The target was an anti-sigma factor antagonist from Bacteroidota, or possibly one domain of it. Its binding site was mostly helical, a hydrophobic surface bordered by polar and charged side chains.

Target sequence: MEFSYQMEVKDNIIIVSLQGELIEKFQAQALLEELEIRLQESNRIILTLQDLKYLNSSGLNVLINILTRFRTAGGEAVVCCLSKKVNELFLITKLNSVFTVLKDLDESDAYFKSTKEKPTNN

Starting binder, an 81-residue minibinder: NDETEKKIAELRRIILEIIRRKLRERRRKKSSSGSSSSSYDEYLRELMEIFDEIAEELNEVFDKFWEELEKLEKKKKKKKK

Computed backbone of the complex, before any changes:
């Protein structure tokens, strides 16, 4: 029952890749603590799930917690690289209508760059 | 496999019914209290609470759902060859 993550910040976007099985909230404690620090620099996050082998209700709560933190900070969370199994879980819980779900990192980066490049006309 | 697909459909229905039942219960309470909030944030909060409240029951069904999806993926890989 292993869970790990890698995190980097690039162009003011936080990029997190998840690996393994996320089935208990305590597995994500280090991730959430590091995200709290990074949230001071950026309120935009991409979660890549291609190596996430298993996810249950506790794991879904972790993903929702991350989305909520970033939305509260005035930002946004995007998920990408969902396996067929993870995608089915998102569909049945309707998280695909709440998260911005994209194909891969390239599309996710382009998504954020298009919103950041828009002129702010006040 | 027809049996695997039937099990997946049954498990999907069960998961949906569990979630919808709890969402209906919570909406009735809110109607009587009169409180409300934004649609997406409220839905996310309700899902987190439901997932915590009925985690044992829901995760048993999720485990079976994952198992049947795995069987279907292996079947598709064999067909592709």

On the target, Leu60, Ile64, Leu67, Leu89, Ile92 and Val98 formed the hydrophobic surface. Asn56, Ser57 and Asn61 offered hydrogen bonds, while Lys25, Arg71, Lys85 and Glu88 supplied charges. The binder met this site mainly through its second helix, with some help from its first.

Each round edited the incumbent, the best design so far, and was judged against it. All structures and binding effects came from computation rather than measurement.

## Round 1: Y40L

Binder Tyr40, in the second helix, only grazed target Arg71, Ser97 and Val98. Y40L raised predicted affinity, and the variant became the incumbent. The leucine settled against target Arg71 and Val98, suggesting that a compact aliphatic side chain fitted there better than an aromatic ring.

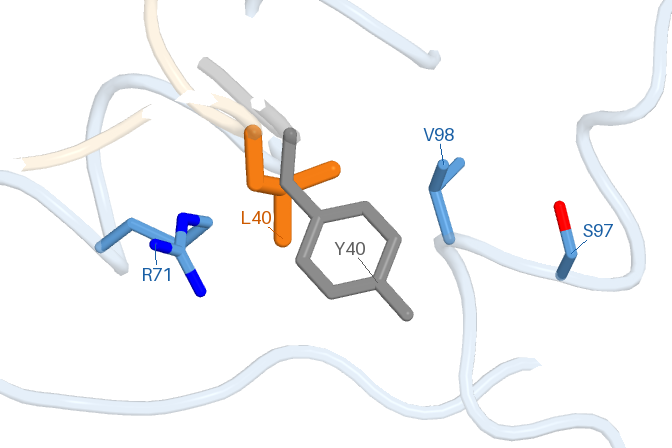
Y40L is shown with the old side chain in gray, the new one in orange, and target Arg71, Ser97 and Val98 in blue. Dashes in these pictures mark polar contacts in a single prediction; the discussion ignores those that don't recur across predictions.

## Round 2: N59P+D63W

Binder Asn59 lay against target Asn56 and hydrogen-bonded to Ser57, while binder Asp63 hydrogen-bonded to target Tyr54. Once N59P+D63W was introduced, the modelled interaction weakened sharply, and the incumbent stayed. No reliable bound arrangement emerged. Proline lacks a backbone amide hydrogen and may have disturbed the helix, though its effect was not separated from the tryptophan's.

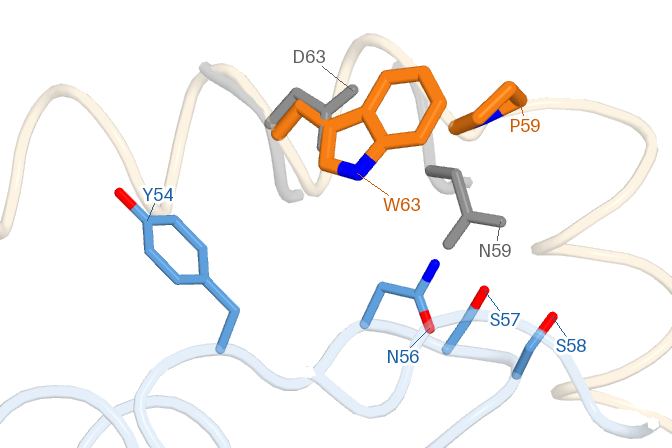
N59P+D63W is shown with target Tyr54, Asn56, Ser57 and Ser58.

## Round 3: R12I

Binder Arg12, in the first helix, formed a salt bridge with target Glu88 and rested on Ile92. With R12I, predicted affinity decreased relative to the incumbent, and the edit was dropped. Isoleucine still reached target Ile92 but could not pair with Glu88, so the missing charge was the likely cost.

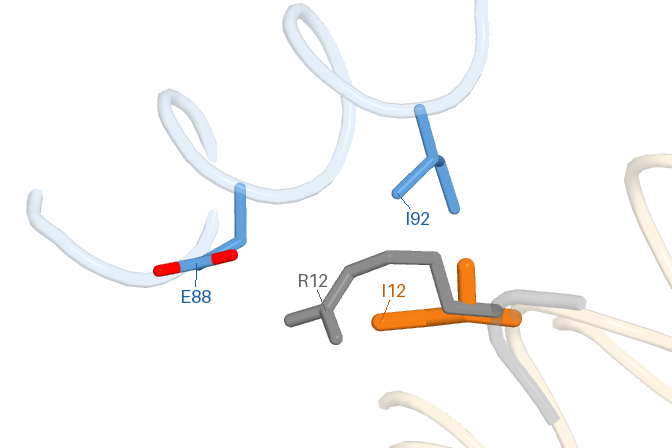
R12I is shown beside target Glu88 and Ile92.

## Round 4: I15L

Binder Ile15, a helical turn further along, also touched target Ile92. I15L roughly matched the incumbent in predicted binding and was not adopted. Leucine made the same contact, although binder Glu73 no longer lay against target Lys85. Either hydrophobic isomer seemed adequate.

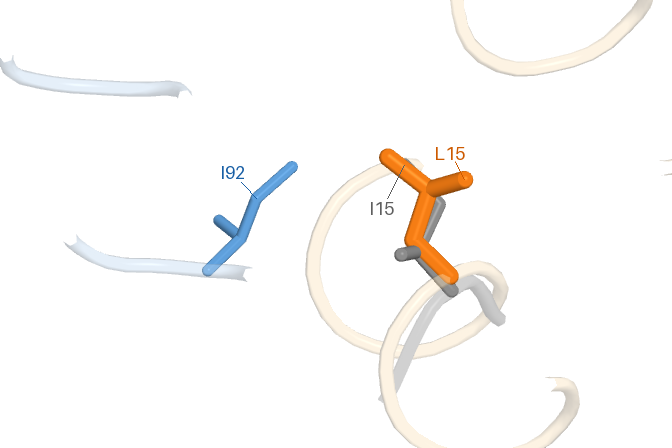
I15L is shown beside target Ile92.

## Round 5: R24E+M48Y+E53K+L69K

Binder Met48 lay against target Asn61, Ile64 and Asn65, and binder Leu69 against target Lys85 and Glu88. Binder Arg24 and Glu53 had no lasting target contact. R24E+M48Y+E53K+L69K lowered predicted affinity greatly and was discarded.

The new Tyr48 missed target Asn65, while the new Lys69 formed a salt bridge with target Glu88. Elsewhere, binder Asp52 lost its hydrogen bond to target Asn61, and binder Phe65 left target Glu88 and Leu89. These losses may have outweighed the new bridge, but no single edit could be blamed.

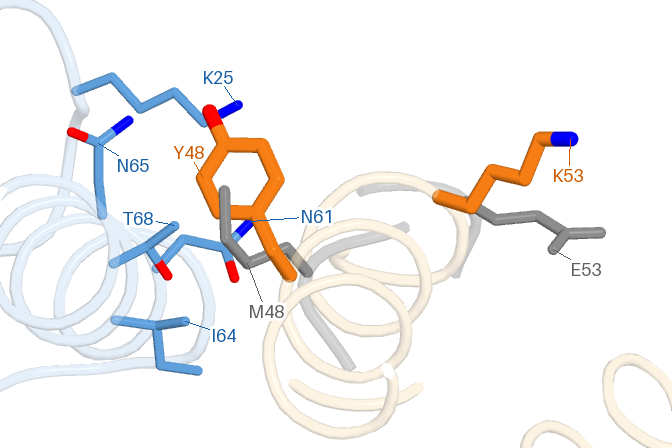
M48Y+E53K is shown with target Lys25, Asn61, Ile64 and Asn65.

## Round 6: F65L+W66F

Binder Phe65 touched target Glu88, Leu89 and Ile92. Binder Trp66 covered target Tyr54, Leu55, Lys85, Val86 and Leu89, and hydrogen-bonded to the Leu55 backbone. Once F65L+W66F was introduced, the modelled interaction strengthened, and both edits were carried forward.

The new Leu65 only brushed target Ile92, and the new Phe66 retained just target Tyr54, Lys85 and Leu89. With mixed gains and losses elsewhere, the contacts did not explain the improvement.

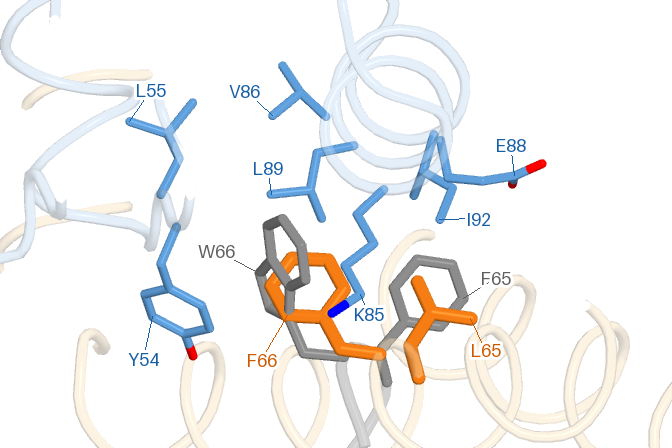
F65L+W66F is shown with target Tyr54, Leu55, Lys85, Glu88, Leu89 and Ile92.

## Round 7: R12K+L47M+F51W+L65F

Binder Phe51 sat among target Ser57, Leu60, Ile64 and Thr93, with binder Leu47 also on that isoleucine. Binder Arg12 engaged target Glu88 and Ile92, and binder Leu65 grazed the latter. With R12K+L47M+F51W+L65F, predicted affinity fell far below that of the incumbent, which stayed.

The lysine kept arginine's contacts and the restored Phe65 reached target Glu88 and Ile92. However, binder Trp51 lost target Ser57 and Leu60 while gaining Asn61, and binder positions 44 and 47 left target Ile64. The larger ring may have wedged the surfaces apart, though it was not tested alone.

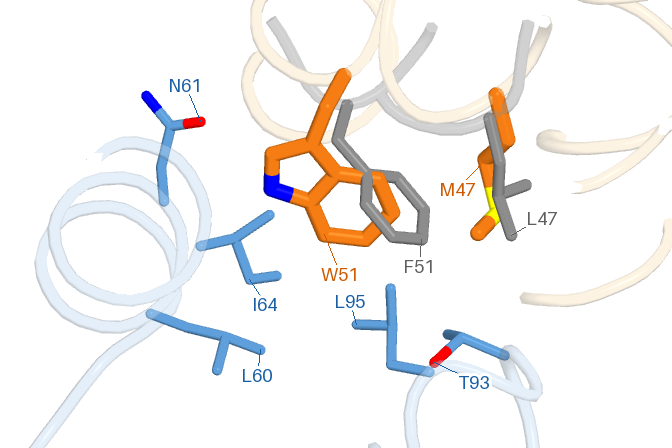
L47M+F51W is shown near target Leu60, Ile64 and Thr93, with the old binder laid onto the new pose.

## Round 8: D41S+M48Y

Binder Asp41 formed a salt bridge with target Arg71, and binder Met48 still touched target Asn61, Ile64 and Asn65. D41S+M48Y underperformed the incumbent in predicted binding and was set aside. Serine made no stable contact, tyrosine missed target Asn65, and binder Asp52 again lost its hydrogen bond to target Asn61. The broken bridge and the disturbance around the tyrosine were both plausible causes.

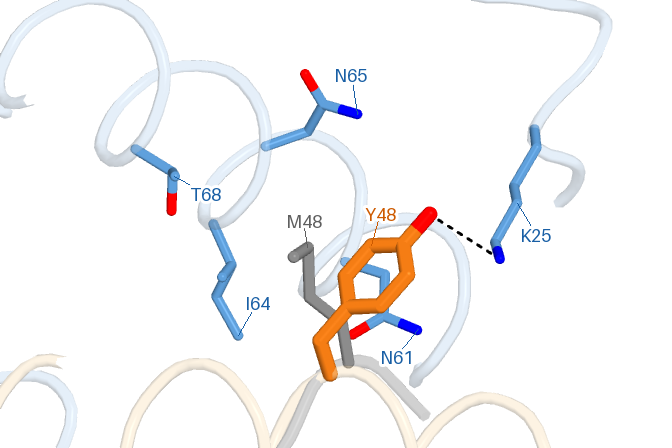
M48Y is shown with target Lys25, Asn61, Ile64 and Asn65.

## Round 9: D41Y+F66D

Binder Asp41 paired with target Arg71, while binder Phe66 rested on target Tyr54, Lys85 and Leu89. D41Y+F66D lowered predicted affinity steeply and was rejected. Neither new residue held a target contact, and the binder shifted position. Giving up a salt bridge and an aromatic contact together probably loosened both ends of the interface.

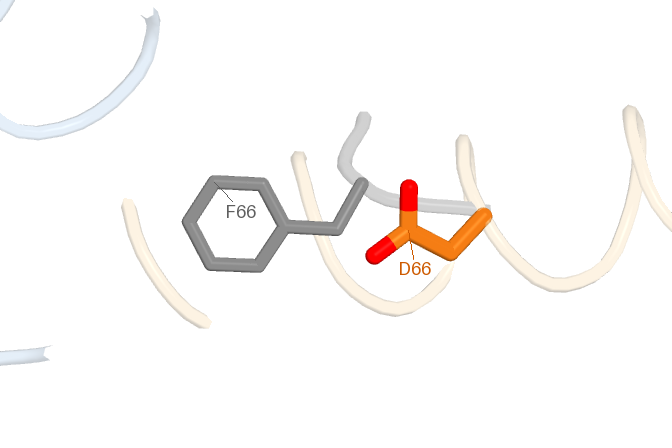
F66D is shown with the old binder laid onto the new pose and no target residue near enough to draw.

## Round 10: N59D+D63V

Binder Asn59 engaged target Asn56 and Ser57, and binder Asp63 hydrogen-bonded to target Tyr54. After N59D+D63V, the modelled interaction persisted at about the same strength, so the incumbent remained. Aspartate preserved asparagine's contacts, whereas valine only skimmed target Tyr54. The hydrogen bond to that tyrosine looked dispensable, unless the two edits offset each other.

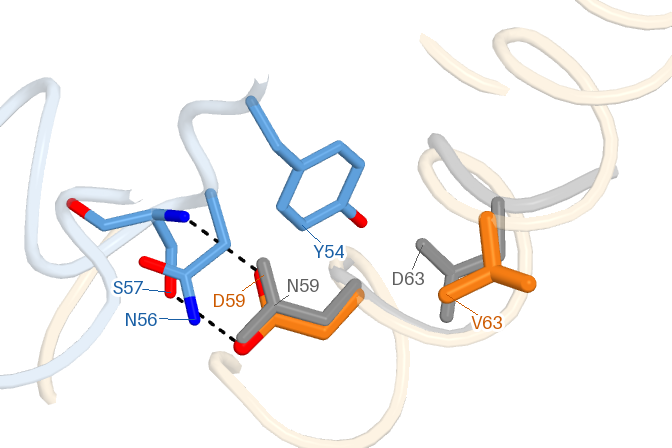
N59D+D63V is shown with target Tyr54, Asn56 and Ser57.

## Round 11: L44T+L47K+L58Y+F66Y

Binder Leu44 touched target Ile64 and Leu67, and binder Leu47 shared that isoleucine. Binder Leu58 met target Ser57, and binder Phe66 met target Tyr54, Lys85 and Leu89. With L44T+L47K+L58Y+F66Y, predicted affinity decreased greatly, and the incumbent stood. The variant could not be placed reliably. Every edit added polarity to a nonpolar side chain, which probably made burial less favorable.

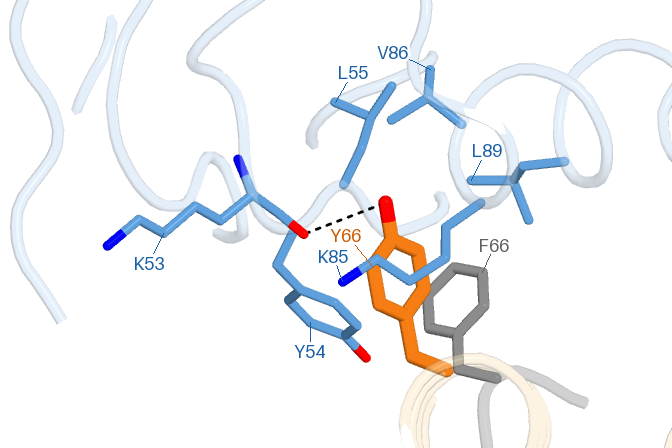
F66Y is shown with target Tyr54, Leu55, Lys85 and Leu89.

## Round 12: M48Y+D52S+N59D+L69K

Binder Met48 lay on target Asn61, Ile64 and Asn65, while binder Asp52 paired with target Lys25 and hydrogen-bonded to Asn61. Binder Asn59 engaged target Asn56 and Ser57, and binder Leu69 touched target Lys85 and Glu88. M48Y+D52S+N59D+L69K outperformed the incumbent in predicted binding and replaced it.

Binder Tyr48 now hydrogen-bonded to target Lys25, and binder Ser52 kept the bond to target Asn61. Binder Asp59 added a hydrogen bond to target Asn56, and binder Lys69 formed a salt bridge with target Glu88.

M48Y had appeared in two losing sets, both retaining binder Asp52. The smaller serine may have let the tyrosine reach target Lys25 without sacrificing the bond to Asn61, although no variant isolated this pairing.

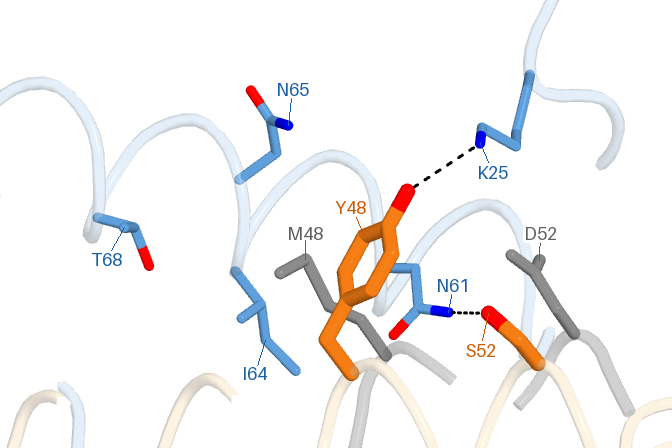
M48Y+D52S is shown with target Lys25, Asn61, Ile64 and Asn65.

## Round 13: D41E+L47Y

Binder Asp41 paired with target Arg71, while binder Leu47 now only grazed target Asn61, Ile64 and Leu95. D41E+L47Y lowered predicted affinity and was not kept. Glutamate preserved the salt bridge, and tyrosine touched target Leu95 and hydrogen-bonded to the Thr93 backbone. These apparently favorable contacts left the decline unexplained.

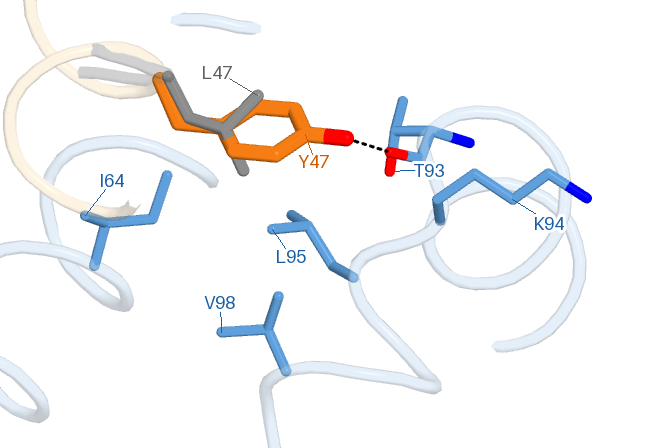
L47Y is shown with target Ile64, Thr93, Lys94 and Leu95.

## Round 14: R12K

Binder Arg12 still bridged to target Glu88 and rested on Ile92. Once R12K was introduced alone, the modelled interaction was essentially unaltered, and the incumbent kept its arginine. Lysine reproduced both contacts. Taken with R12I, this suggested that positive charge mattered more than which residue supplied it.

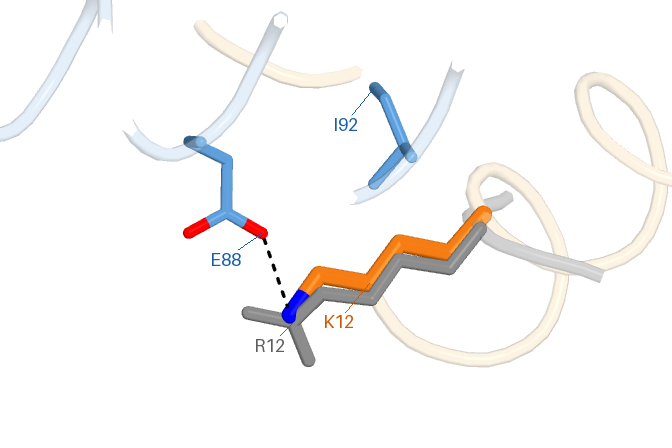
R12K is shown beside target Glu88 and Ile92.

## Round 15: F51M+A55V+D59E+K69R

Binder Phe51 sat against target Leu60, Asn61, Ile64 and Thr93, and binder Ala55 brushed target Ser57. Binder Asp59 bonded to target Asn56 and Ser57, and binder Lys69 paired with target Glu88. With F51M+A55V+D59E+K69R, predicted affinity dropped far below that of the incumbent, which remained.

No dependable pose was found. Each edit kept its residue's broad chemical character, so altered shape and length were the likely trouble, though the responsible positions were unclear.

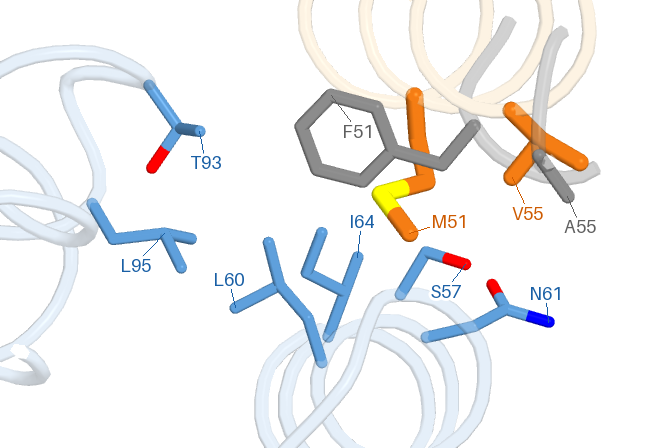
F51M+A55V is shown with target Ser57, Leu60, Asn61, Ile64 and Thr93.

## Round 16: L16R

Binder Leu16, in the first helix, leaned on target Lys94. L16R came out about level with the incumbent in predicted binding and was not adopted. Arginine touched target Ile92 instead, while binder Phe62 lost its contact with that residue. The position seemed tolerant, perhaps because the charged tip could remain in solvent.

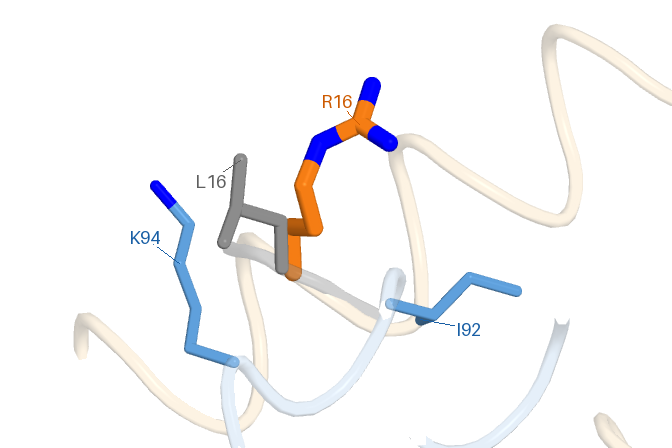
L16R is shown beside target Ile92 and Lys94.

## Round 17: L44Y+A55L

Binder Leu44 nestled among target Ile64, Leu67 and Val98, and binder Ala55 lay just within reach of target Ser57. L44Y+A55L lowered predicted affinity greatly and was discarded. The bound arrangement was too uncertain to assign contacts. Both edits added bulk, so crowding at either position was a reasonable inference.

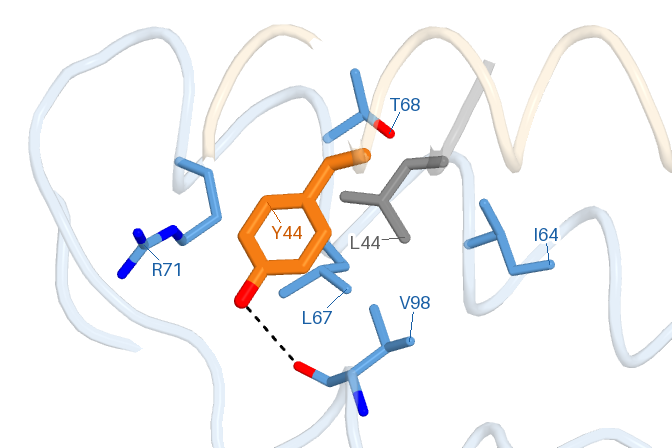
L44Y is shown with target Ile64, Leu67, Thr68, Arg71 and Val98.

## The final design and its lessons

The best design was the incumbent from round 12, whose predicted binding was far better than the starting binder's. It carried Y40L, F65L+W66F and M48Y+D52S+N59D+L69K.

Final sequence: NDETEKKIAELRRIILEIIRRKLRERRRKKSSSGSSSSSLDEYLRELYEIFSEIAEELDEVFDKLFEEKEKLEKKKKKKKK

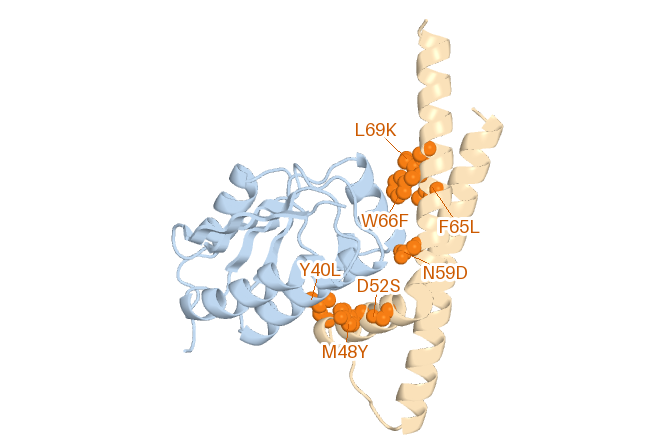
The whole final complex is shown with the target in pale blue, the binder in pale orange, and side chains that differ from the start as orange spheres.

The predictions favored a closely fitted hydrophobic face on the binder's second helix. Leucines at 40 and 44 suited the target patch around Val98. Phenylalanines at 51, 62 and 66 together covered target Leu60, Ile64, Leu89 and Ile92, although position 62 was never varied. On the first helix, either isoleucine or leucine served at 15.

Around that face, they favored complementary polar groups: a positive residue at binder position 12 for target Glu88, and aspartate at 41 for target Arg71. Binder Tyr48, Ser52, Asp59 and Lys69 were favored as a set, respectively meeting target Lys25, Asn61, the Asn56 and Ser57 pair, and Glu88.

The clearest single change to avoid was removing the charge at binder position 12. On evidence from combined edits only, the predictions also disfavored proline at 59, replacing the binder's Phe51 or Asp41, polar residues at 44 and 47, aspartate at 66, and extra bulk at 44 or 55.